# Reading a minibinder's interface with a phosphatase

The starting design is a 73-residue minibinder that rests its second and third helices against 3-deoxy-D-manno-octulosonate 8-phosphate phosphatase. All structures and binding effects described here are predicted by computation rather than measured in a laboratory.

Target sequence: MGNFKEDIARVRVIVLDVDGVMTDGGIIVTPEGEFIRKFHAKDGYALSYAMKRGYHVAIITGGRGRSLTVRFEMLGVEHVYTNCFHKIDALHELMQKLDVQAEEILYMGDDIPDIEPMLHVGMPVCPADAATEVVEVSRYVSQFKGGEGCVRDVVEQVMRARGDWYKPGDKAVAVTVASR

Starting binder sequence: PTREEVVREARAFIAELRAMIRAPGDDPDEADAFWLRFVRFHNDNRDYFTANDPELRRLLREVLRLMRALRAQ

Modelled complex:
């Protein structure tokens, strides 16, 4: 395992939990059984930009609900694993599908179910308010809480490490507003 | 910074955290502000913390334990 700068530059696949990472963990359950979540617009932009530049984005969540399907379909995320009882199984399936090694994977998680897959990736990371056990296994702790831009922070760092992020003097890369 | 400097600073964070637990202030944001300072320190020195160094891992676990204690007050 190299140093952080070298290792984060190896990342080609960004794997994310949803609740407590892309959201603050709050879920509104309607009488109709819908699960309403609040996503962060800066996260959406960063993920769309990463996929446009050739990174793979995957979602592995124990959660369910139409809000997940709608959000990730609008962002164009190809690899969405919902209702995951054992997140490690989804991670292994993704690794086989993409033919990638652990060193190429960043996994952002926030709670106990994320620990096992985080131990099997090269770049385990977490938001500022992650469970203490998750912080212990993380190589980087975002200064932003879940749902407050921690995904944007991590994606930006991954892309900057390879020179793929916006640089002063670049023309703005258009990303559709609907995909934020 | 050298490894020895990082260890010394981590111990300073622990000492400060213990003092906060003994004499809690009135500011409800104090624990979160402390945590963000530690996060920045940890990230600025992440190669030392990720090198599987037994001493730095022990110090990190102590910070985490003390943060839980502080927030439980």
């Amino acid at each position: 395992m190299g140093n952080f700068k070298e290792d984060i530059a190896r990342v080609r696949v960004i794997v994310l939990d949803v609740d407590g990472v892309m959201t603050d963990g709050g879920i509104i359950v309607t009488p109709e059984g819908e699960f309403i979540r609040k996503f962060h617009a800066k996260d959406g932009y960063a993920l769309s930009y990463a996929m446009k530049r050739g990174y793979h984005v995957a979602i592995i969540t124990g959660g369910r609900g139409r809000s997940l399907t709608v959000r990730f379909e609008m962002l164009g995320v190809e690899h969405v694993y919902t209702n995951c009882f054992h997140k490690i199984d989804a991670l292994h399936e993704l690794m086989q599908k993409l033919d990638v090694q652990a060193e190429e994977i960043l996994y952002m998680g926030d709670d106990i179910p994320d620990i096992e897959p985080m131990l099997h990736v090269g770049m385990p990371v977490c938001p500022a308010d992650a469970a203490t056990e998750v912080v212990e296994v993380s190589r980087y702790v975002s200064q932003f809480k879940g749902g407050e831009g921690c995904v944007r922070d991590v994606v930006e760092q991954v892309m900057r490490a390879r020179g793929d992020w916006y640089k002063p003097g670049d023309k703005a890369v258009a990303v559709t507003v609907a995909s934020r | 910074p050298t490894r020895e400097e990082v260890v010394r600073e981590a111990r300073a964070f622990i000492a400060e955290l213990r003092a906060m637990i003994r004499a809690p202030g009135d500011d409800p944001d104090e624990a979160d502000a402390f945590w963000l300072r530690f996060v920045r320190f940890h990230n600025d020195n992440r190669d030392y913390f990720t090198a599987n160094d037994p001493e730095l891992r022990r110090l990190l676990r102590e910070v985490l334990r003390l943060m839980r204690a502080l927030r439980a007050q």

On binder helix 2, W35, N43 and D47 hydrogen-bond to the backbone of target A128, V141 and F4, respectively. Binder L36, V39 and R46 lie against target Q143, V141 and F4, and T50 in the following loop meets target R139. On helix 3, R61 forms a salt bridge with target E136, while L64 nestles among target T132, V135 and E136.

Each mutant is built on and compared with the baseline, the best design so far.

## Helix 3 and the target surface around E136

Binder L60 only grazes target E136. What does L60K do?

Result: Predicted affinity is higher, and K60 enters the baseline. The lysine lies against target V135 and E136 and hydrogen-bonds to the backbone of V135, E136 and S138. Its ammonium group probably satisfies exposed carbonyl oxygens, which leucine cannot do. Elsewhere, binder R68 gains a salt bridge with target E133, and binder L36 loses close contact with target Q143.

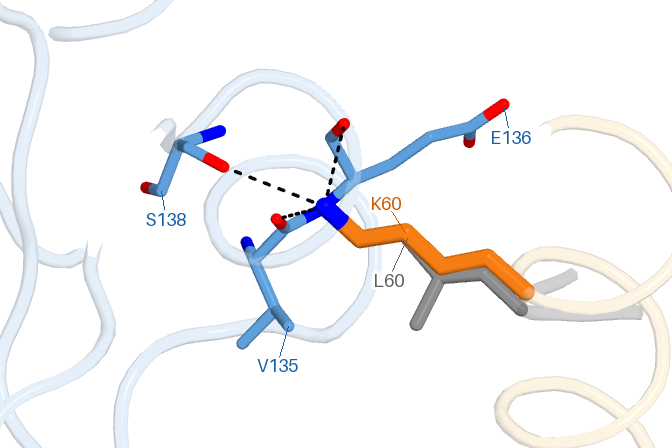
L60K beside target V135, E136 and S138, with the old side chain gray, the new one orange and target residues blue. Dashes in these pictures mark polar contacts in a single prediction; some don't hold up in repeat predictions, and the text doesn't count them.

Binder L36 now just brushes target Q143, while L64 contacts target T132, V135 and E136. How does L36F+L64I fare?

Result: The mutant is far less likely to bind, by the model. No reliable pose emerges, so contacts cannot explain the loss, and neither substitution can be singled out.

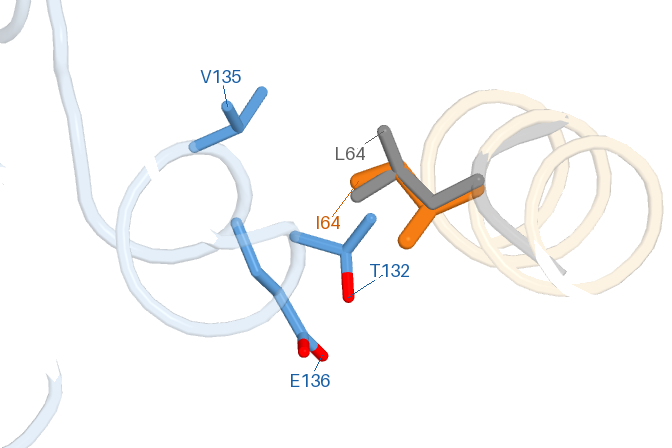
L64I with target T132, V135 and E136.

Binder K60 bonds to the target backbone, and R68 pairs with target E133. What follows from K60I+R68Q?

Result: Predicted affinity is much lower. Q68 hydrogen-bonds to target T132, but I60 makes no lasting contact. Losing lysine's backbone bonds is a plausible cause, although the salt bridge disappears too.

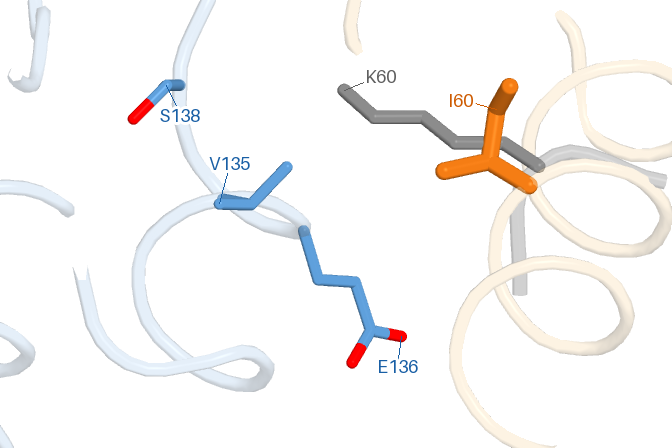
K60I with target V135, E136 and S138.

Binder L64 spans target T132, V135 and E136. What happens with the longer, unbranched side chain of L64M?

Result: The substitution is predicted to be strongly deleterious. M64 touches target T132 and V135 but not E136, and binder R68 loses its salt bridge. Hydrophobicity alone seems insufficient here.

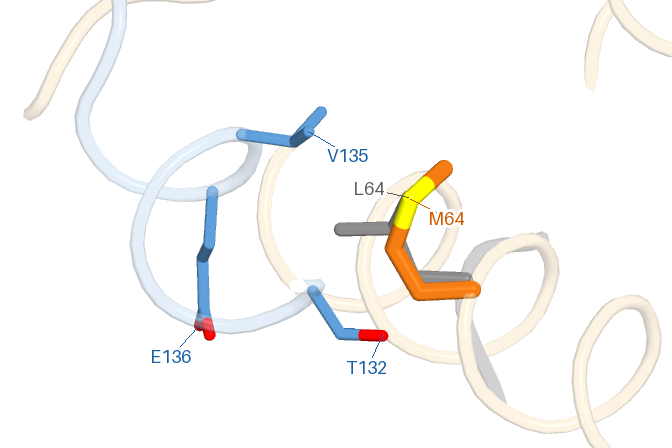
L64M with target T132, V135 and E136.

And if L64V puts a shorter side chain against that same patch?

Result: Binding is again far less likely, by the model. Valine also keeps target T132 and V135 and misses E136, suggesting that leucine's particular reach and branching fit this surface.

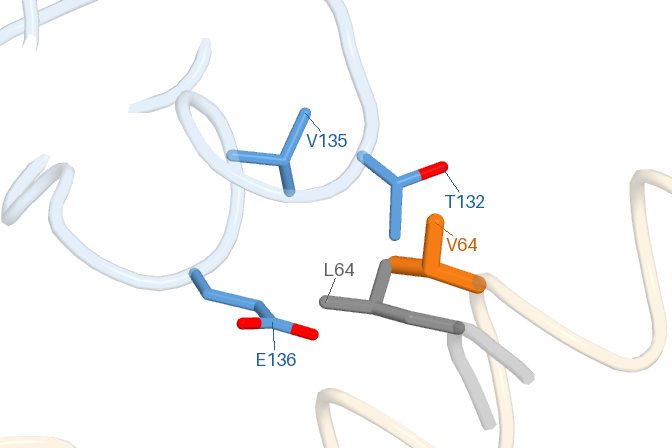
L64V with target T132, V135 and E136.

## Helix 2 and the target's N-terminus and loops

Binder D47 touches target N3 and hydrogen-bonds to the backbone of F4. What is the effect of D47H?

Result: Predicted affinity falls sharply. H47 only skims these residues, and binder K60 loses its bond to target E136. Aspartate is well suited to accepting a backbone NH bond at the start of a helix, a role histidine apparently cannot fill here.

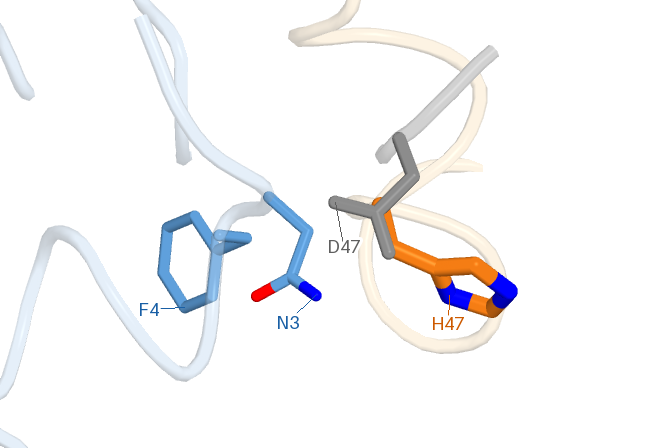
D47H with target N3 and F4.

Binder N43 rests on target Y140 and bonds to the V141 backbone, while K60 bonds to the backbone of target V135, E136 and S138. How does N43I+K60Y compare?

Result: The pair is predicted to be highly deleterious, and the model finds no dependable pose. Both substitutions replace backbone-binding side chains, so either could be responsible.

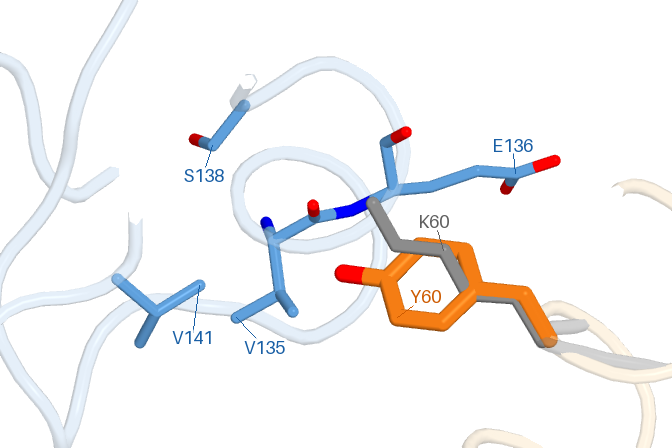
K60Y, with the mutant laid onto the baseline's pose, near target V135, E136, S138 and V141.

Binder V39 touches target V141, and binder R57 has no consistent target contact. What does V39I+R57M do?

Result: Predicted affinity is much higher, and both substitutions join the baseline. I39 reaches target A128 as well as V141, M57 lightly touches target E136, and binder T50 loses contact with target R139. Isoleucine's extra carbon may fill a gap, but neither substitution is tested alone.

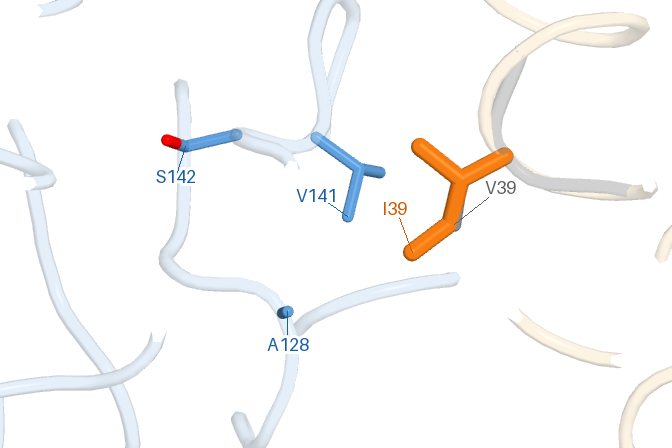
V39I with target A128, V141 and S142.

Binder L36 has only glancing contact with target Q143, and R68 forms a salt bridge with target E133. What comes of L36Q+R68K?

Result: This mutant is more likely to bind, by the model, and becomes the baseline. Q36 hydrogen-bonds to both the backbone and side chain of target Q143, which binder I39 now also touches. K68 merely brushes target T132 and E133. The new bonds may outweigh the lost salt bridge, though the two effects cannot be separated.

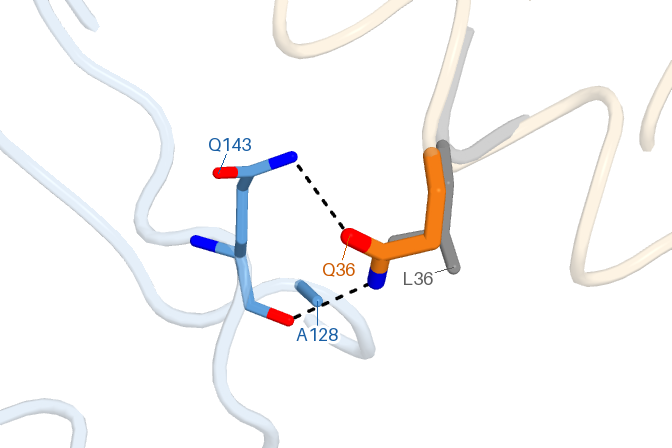
L36Q with target A128 and Q143.

Binder N43 lies against target Y140 and bonds to the V141 backbone. How does the aromatic substitution N43Y fare?

Result: Predicted affinity is far lower, with no trustworthy pose. Tyrosine can form hydrogen bonds, but its hydroxyl is probably too far out to replace asparagine's amide.

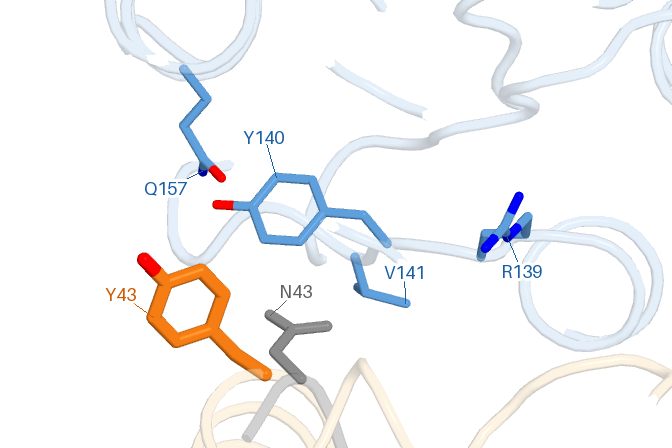
N43Y with target R139, Y140, V141 and Q157.

Binder R46 leans on target F4. What happens when R46A shortens it to a methyl group?

Result: The substitution is predicted to be beneficial and is carried into the baseline. A46 still touches F4, so the contacts do not explain the gain. Alanine's preference for helices, or the removal of a flexible charged chain, may contribute.

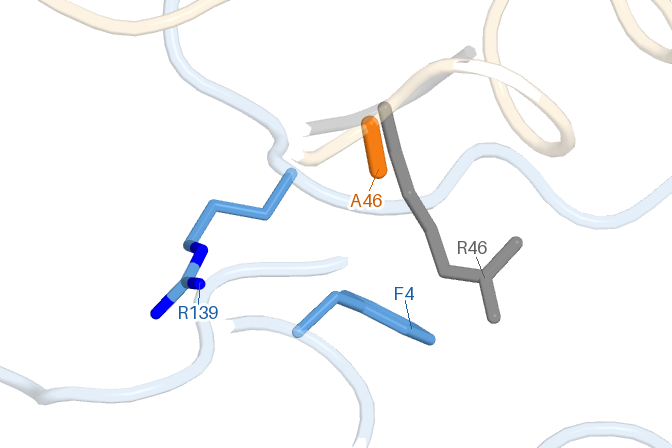
R46A with target F4 and R139.

## Polar contacts across both helices

Binder D47 meets target N3 and the F4 backbone, while R61 forms a salt bridge with target E136. What is the effect of D47Y+R61P?

Result: By the model, binding becomes much less likely. Y47 only grazes N3, and P61 touches E136 without a salt bridge, although binder T50 regains target R139. Both polar losses may matter, and proline may also distort helix 3.

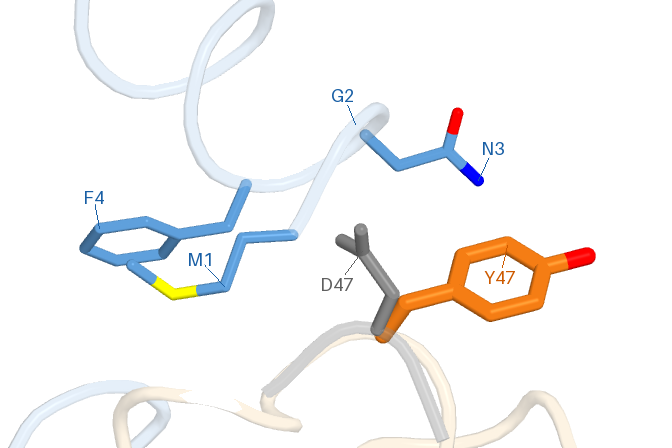
D47Y with target M1, G2, N3 and F4.

Leucine is close in size to binder N43, which contacts target Y140 and the V141 backbone. What does N43L do?

Result: It is predicted to be strongly deleterious. The binder adopts a different pose, with L43 against target E136. This suggests that asparagine's backbone bond helps position the whole binder.

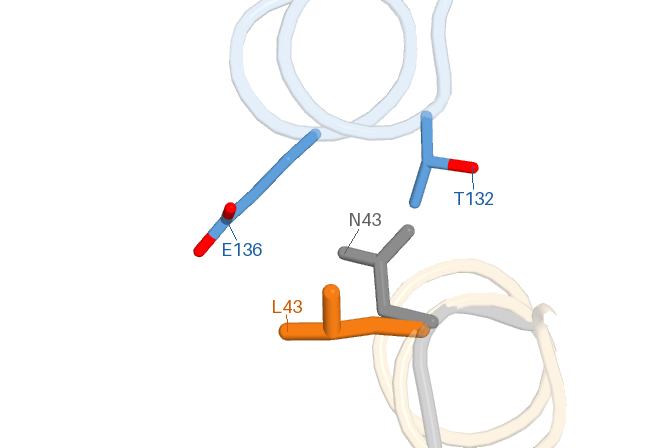
N43L, with the old binder laid onto the new pose, near target T132 and E136.

Binder K60 lies along target E136 and bonds to the backbone of V135, E136 and S138. How does K60Y fare alone?

Result: Predicted affinity is lower. Y60 rests against V135 and E136 but keeps only the V135 backbone bond, while binder D47 gains contact with target F4. A neutral hydroxyl seems to be only a partial replacement for the ammonium group.

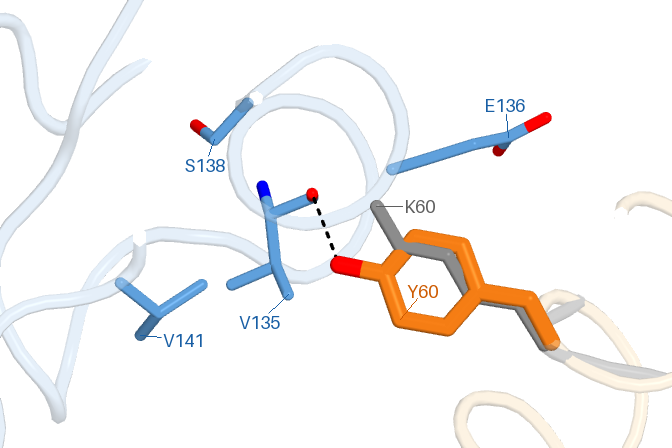
K60Y with target V135, E136, S138 and V141.

Binder N43 engages target Y140 and V141, and A46 touches target F4. What follows from N43E+A46Y?

Result: The mutant is far less likely to bind, by the model, and cannot be placed with confidence. Glutamate lacks asparagine's side-chain hydrogen-bond donor and tyrosine may crowd F4, but their separate effects are unknown.

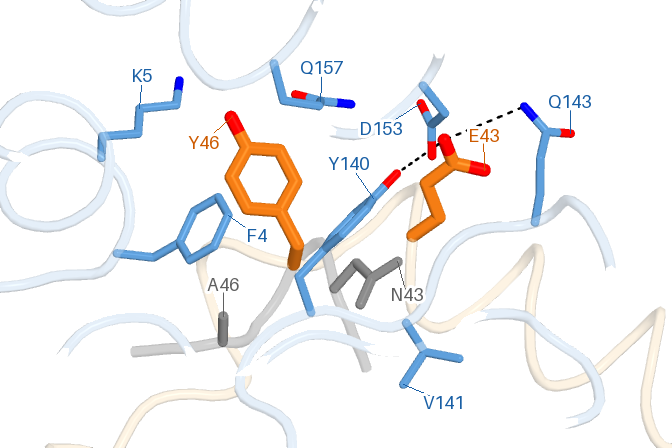
N43E+A46Y with nearby target residues including F4, Y140 and V141.

What if N43M gives the binder a flexible side chain where asparagine meets target Y140 and the V141 backbone?

Result: Predicted affinity drops steeply, and no reliable pose is found. As with the other replacements here, losing the short, neutral amide is the likely cause.

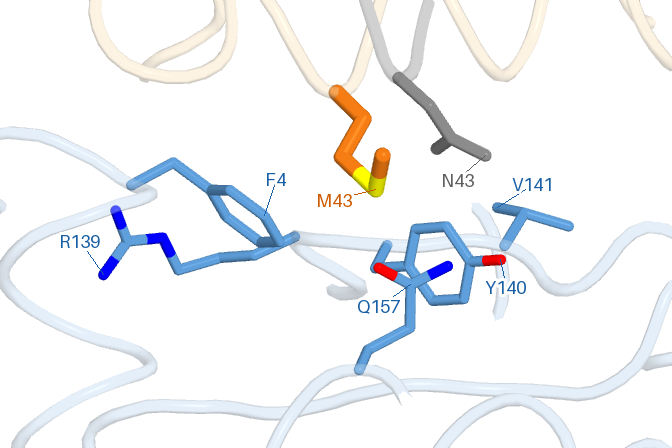
N43M with target F4, R139, Y140, V141 and Q157.

Binder D47 contacts target N3 and the F4 backbone, and R61 pairs with target E136. How does D47A+R61L compare?

Result: The pair is predicted to be deleterious. A47 and L61 retain only faint contact with N3 and E136, respectively, and the missing hydrogen bond and salt bridge probably account for the loss. The penalty is smaller than for D47Y+R61P, perhaps because these residues are easier to accommodate.

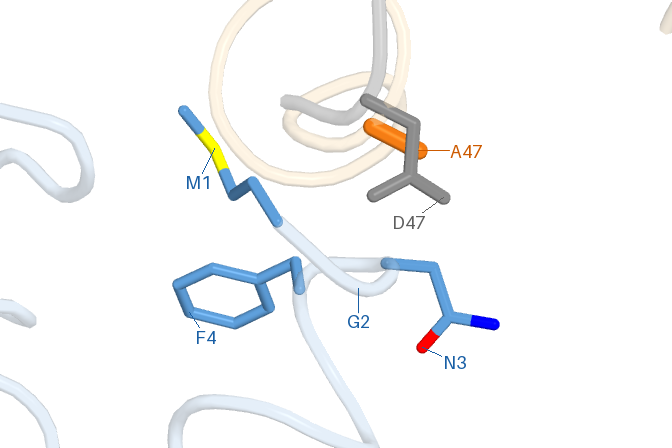
D47A with target M1, G2, N3 and F4.

## The whole interface

The best design carries L36Q+V39I+R46A+R57M+L60K+R68K. Its predicted affinity is much higher than that of the start, and its interface is modelled with confidence.

Final binder sequence: PTREEVVREARAFIAELRAMIRAPGDDPDEADAFWQRFIRFHNDNADYFTANDPELMRLKREVLRLMKALRAQ

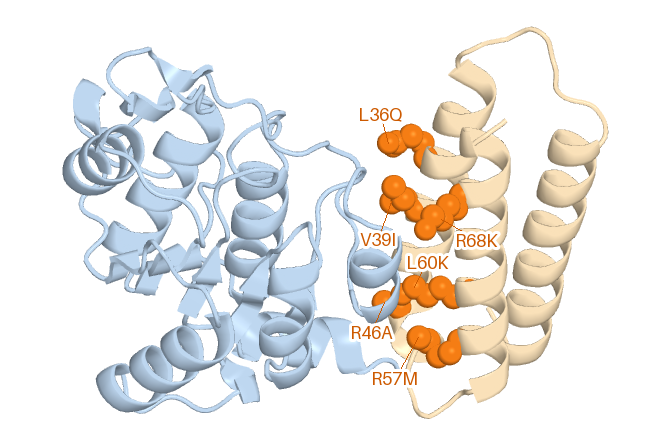
The final complex, with the target pale blue, the binder pale orange and side chains that differ from the start as orange spheres.

The predictions favor a binder whose polar side chains meet this target's exposed backbone: asparagine at 43 for V141, aspartate at 47 for F4, and lysine at 60 for V135, E136 and S138. Leucine is favored at 64, where it spans target T132, V135 and E136, and a small alanine suffices at 46 beside target F4.

Support for binder I39 against target A128 and V141, Q36 against target Q143, and R61 against target E136 comes only from paired substitutions. Binder W35 bonds to the target A128 backbone but is never varied, and M57 and K68 make little contact.

The predictions argue against replacing the backbone-binding residues at 43, 47 and 60 with hydrophobic or aromatic ones, and against changing leucine's shape at 64. Proline within helix 3 is probably also best avoided, although its effect is not isolated.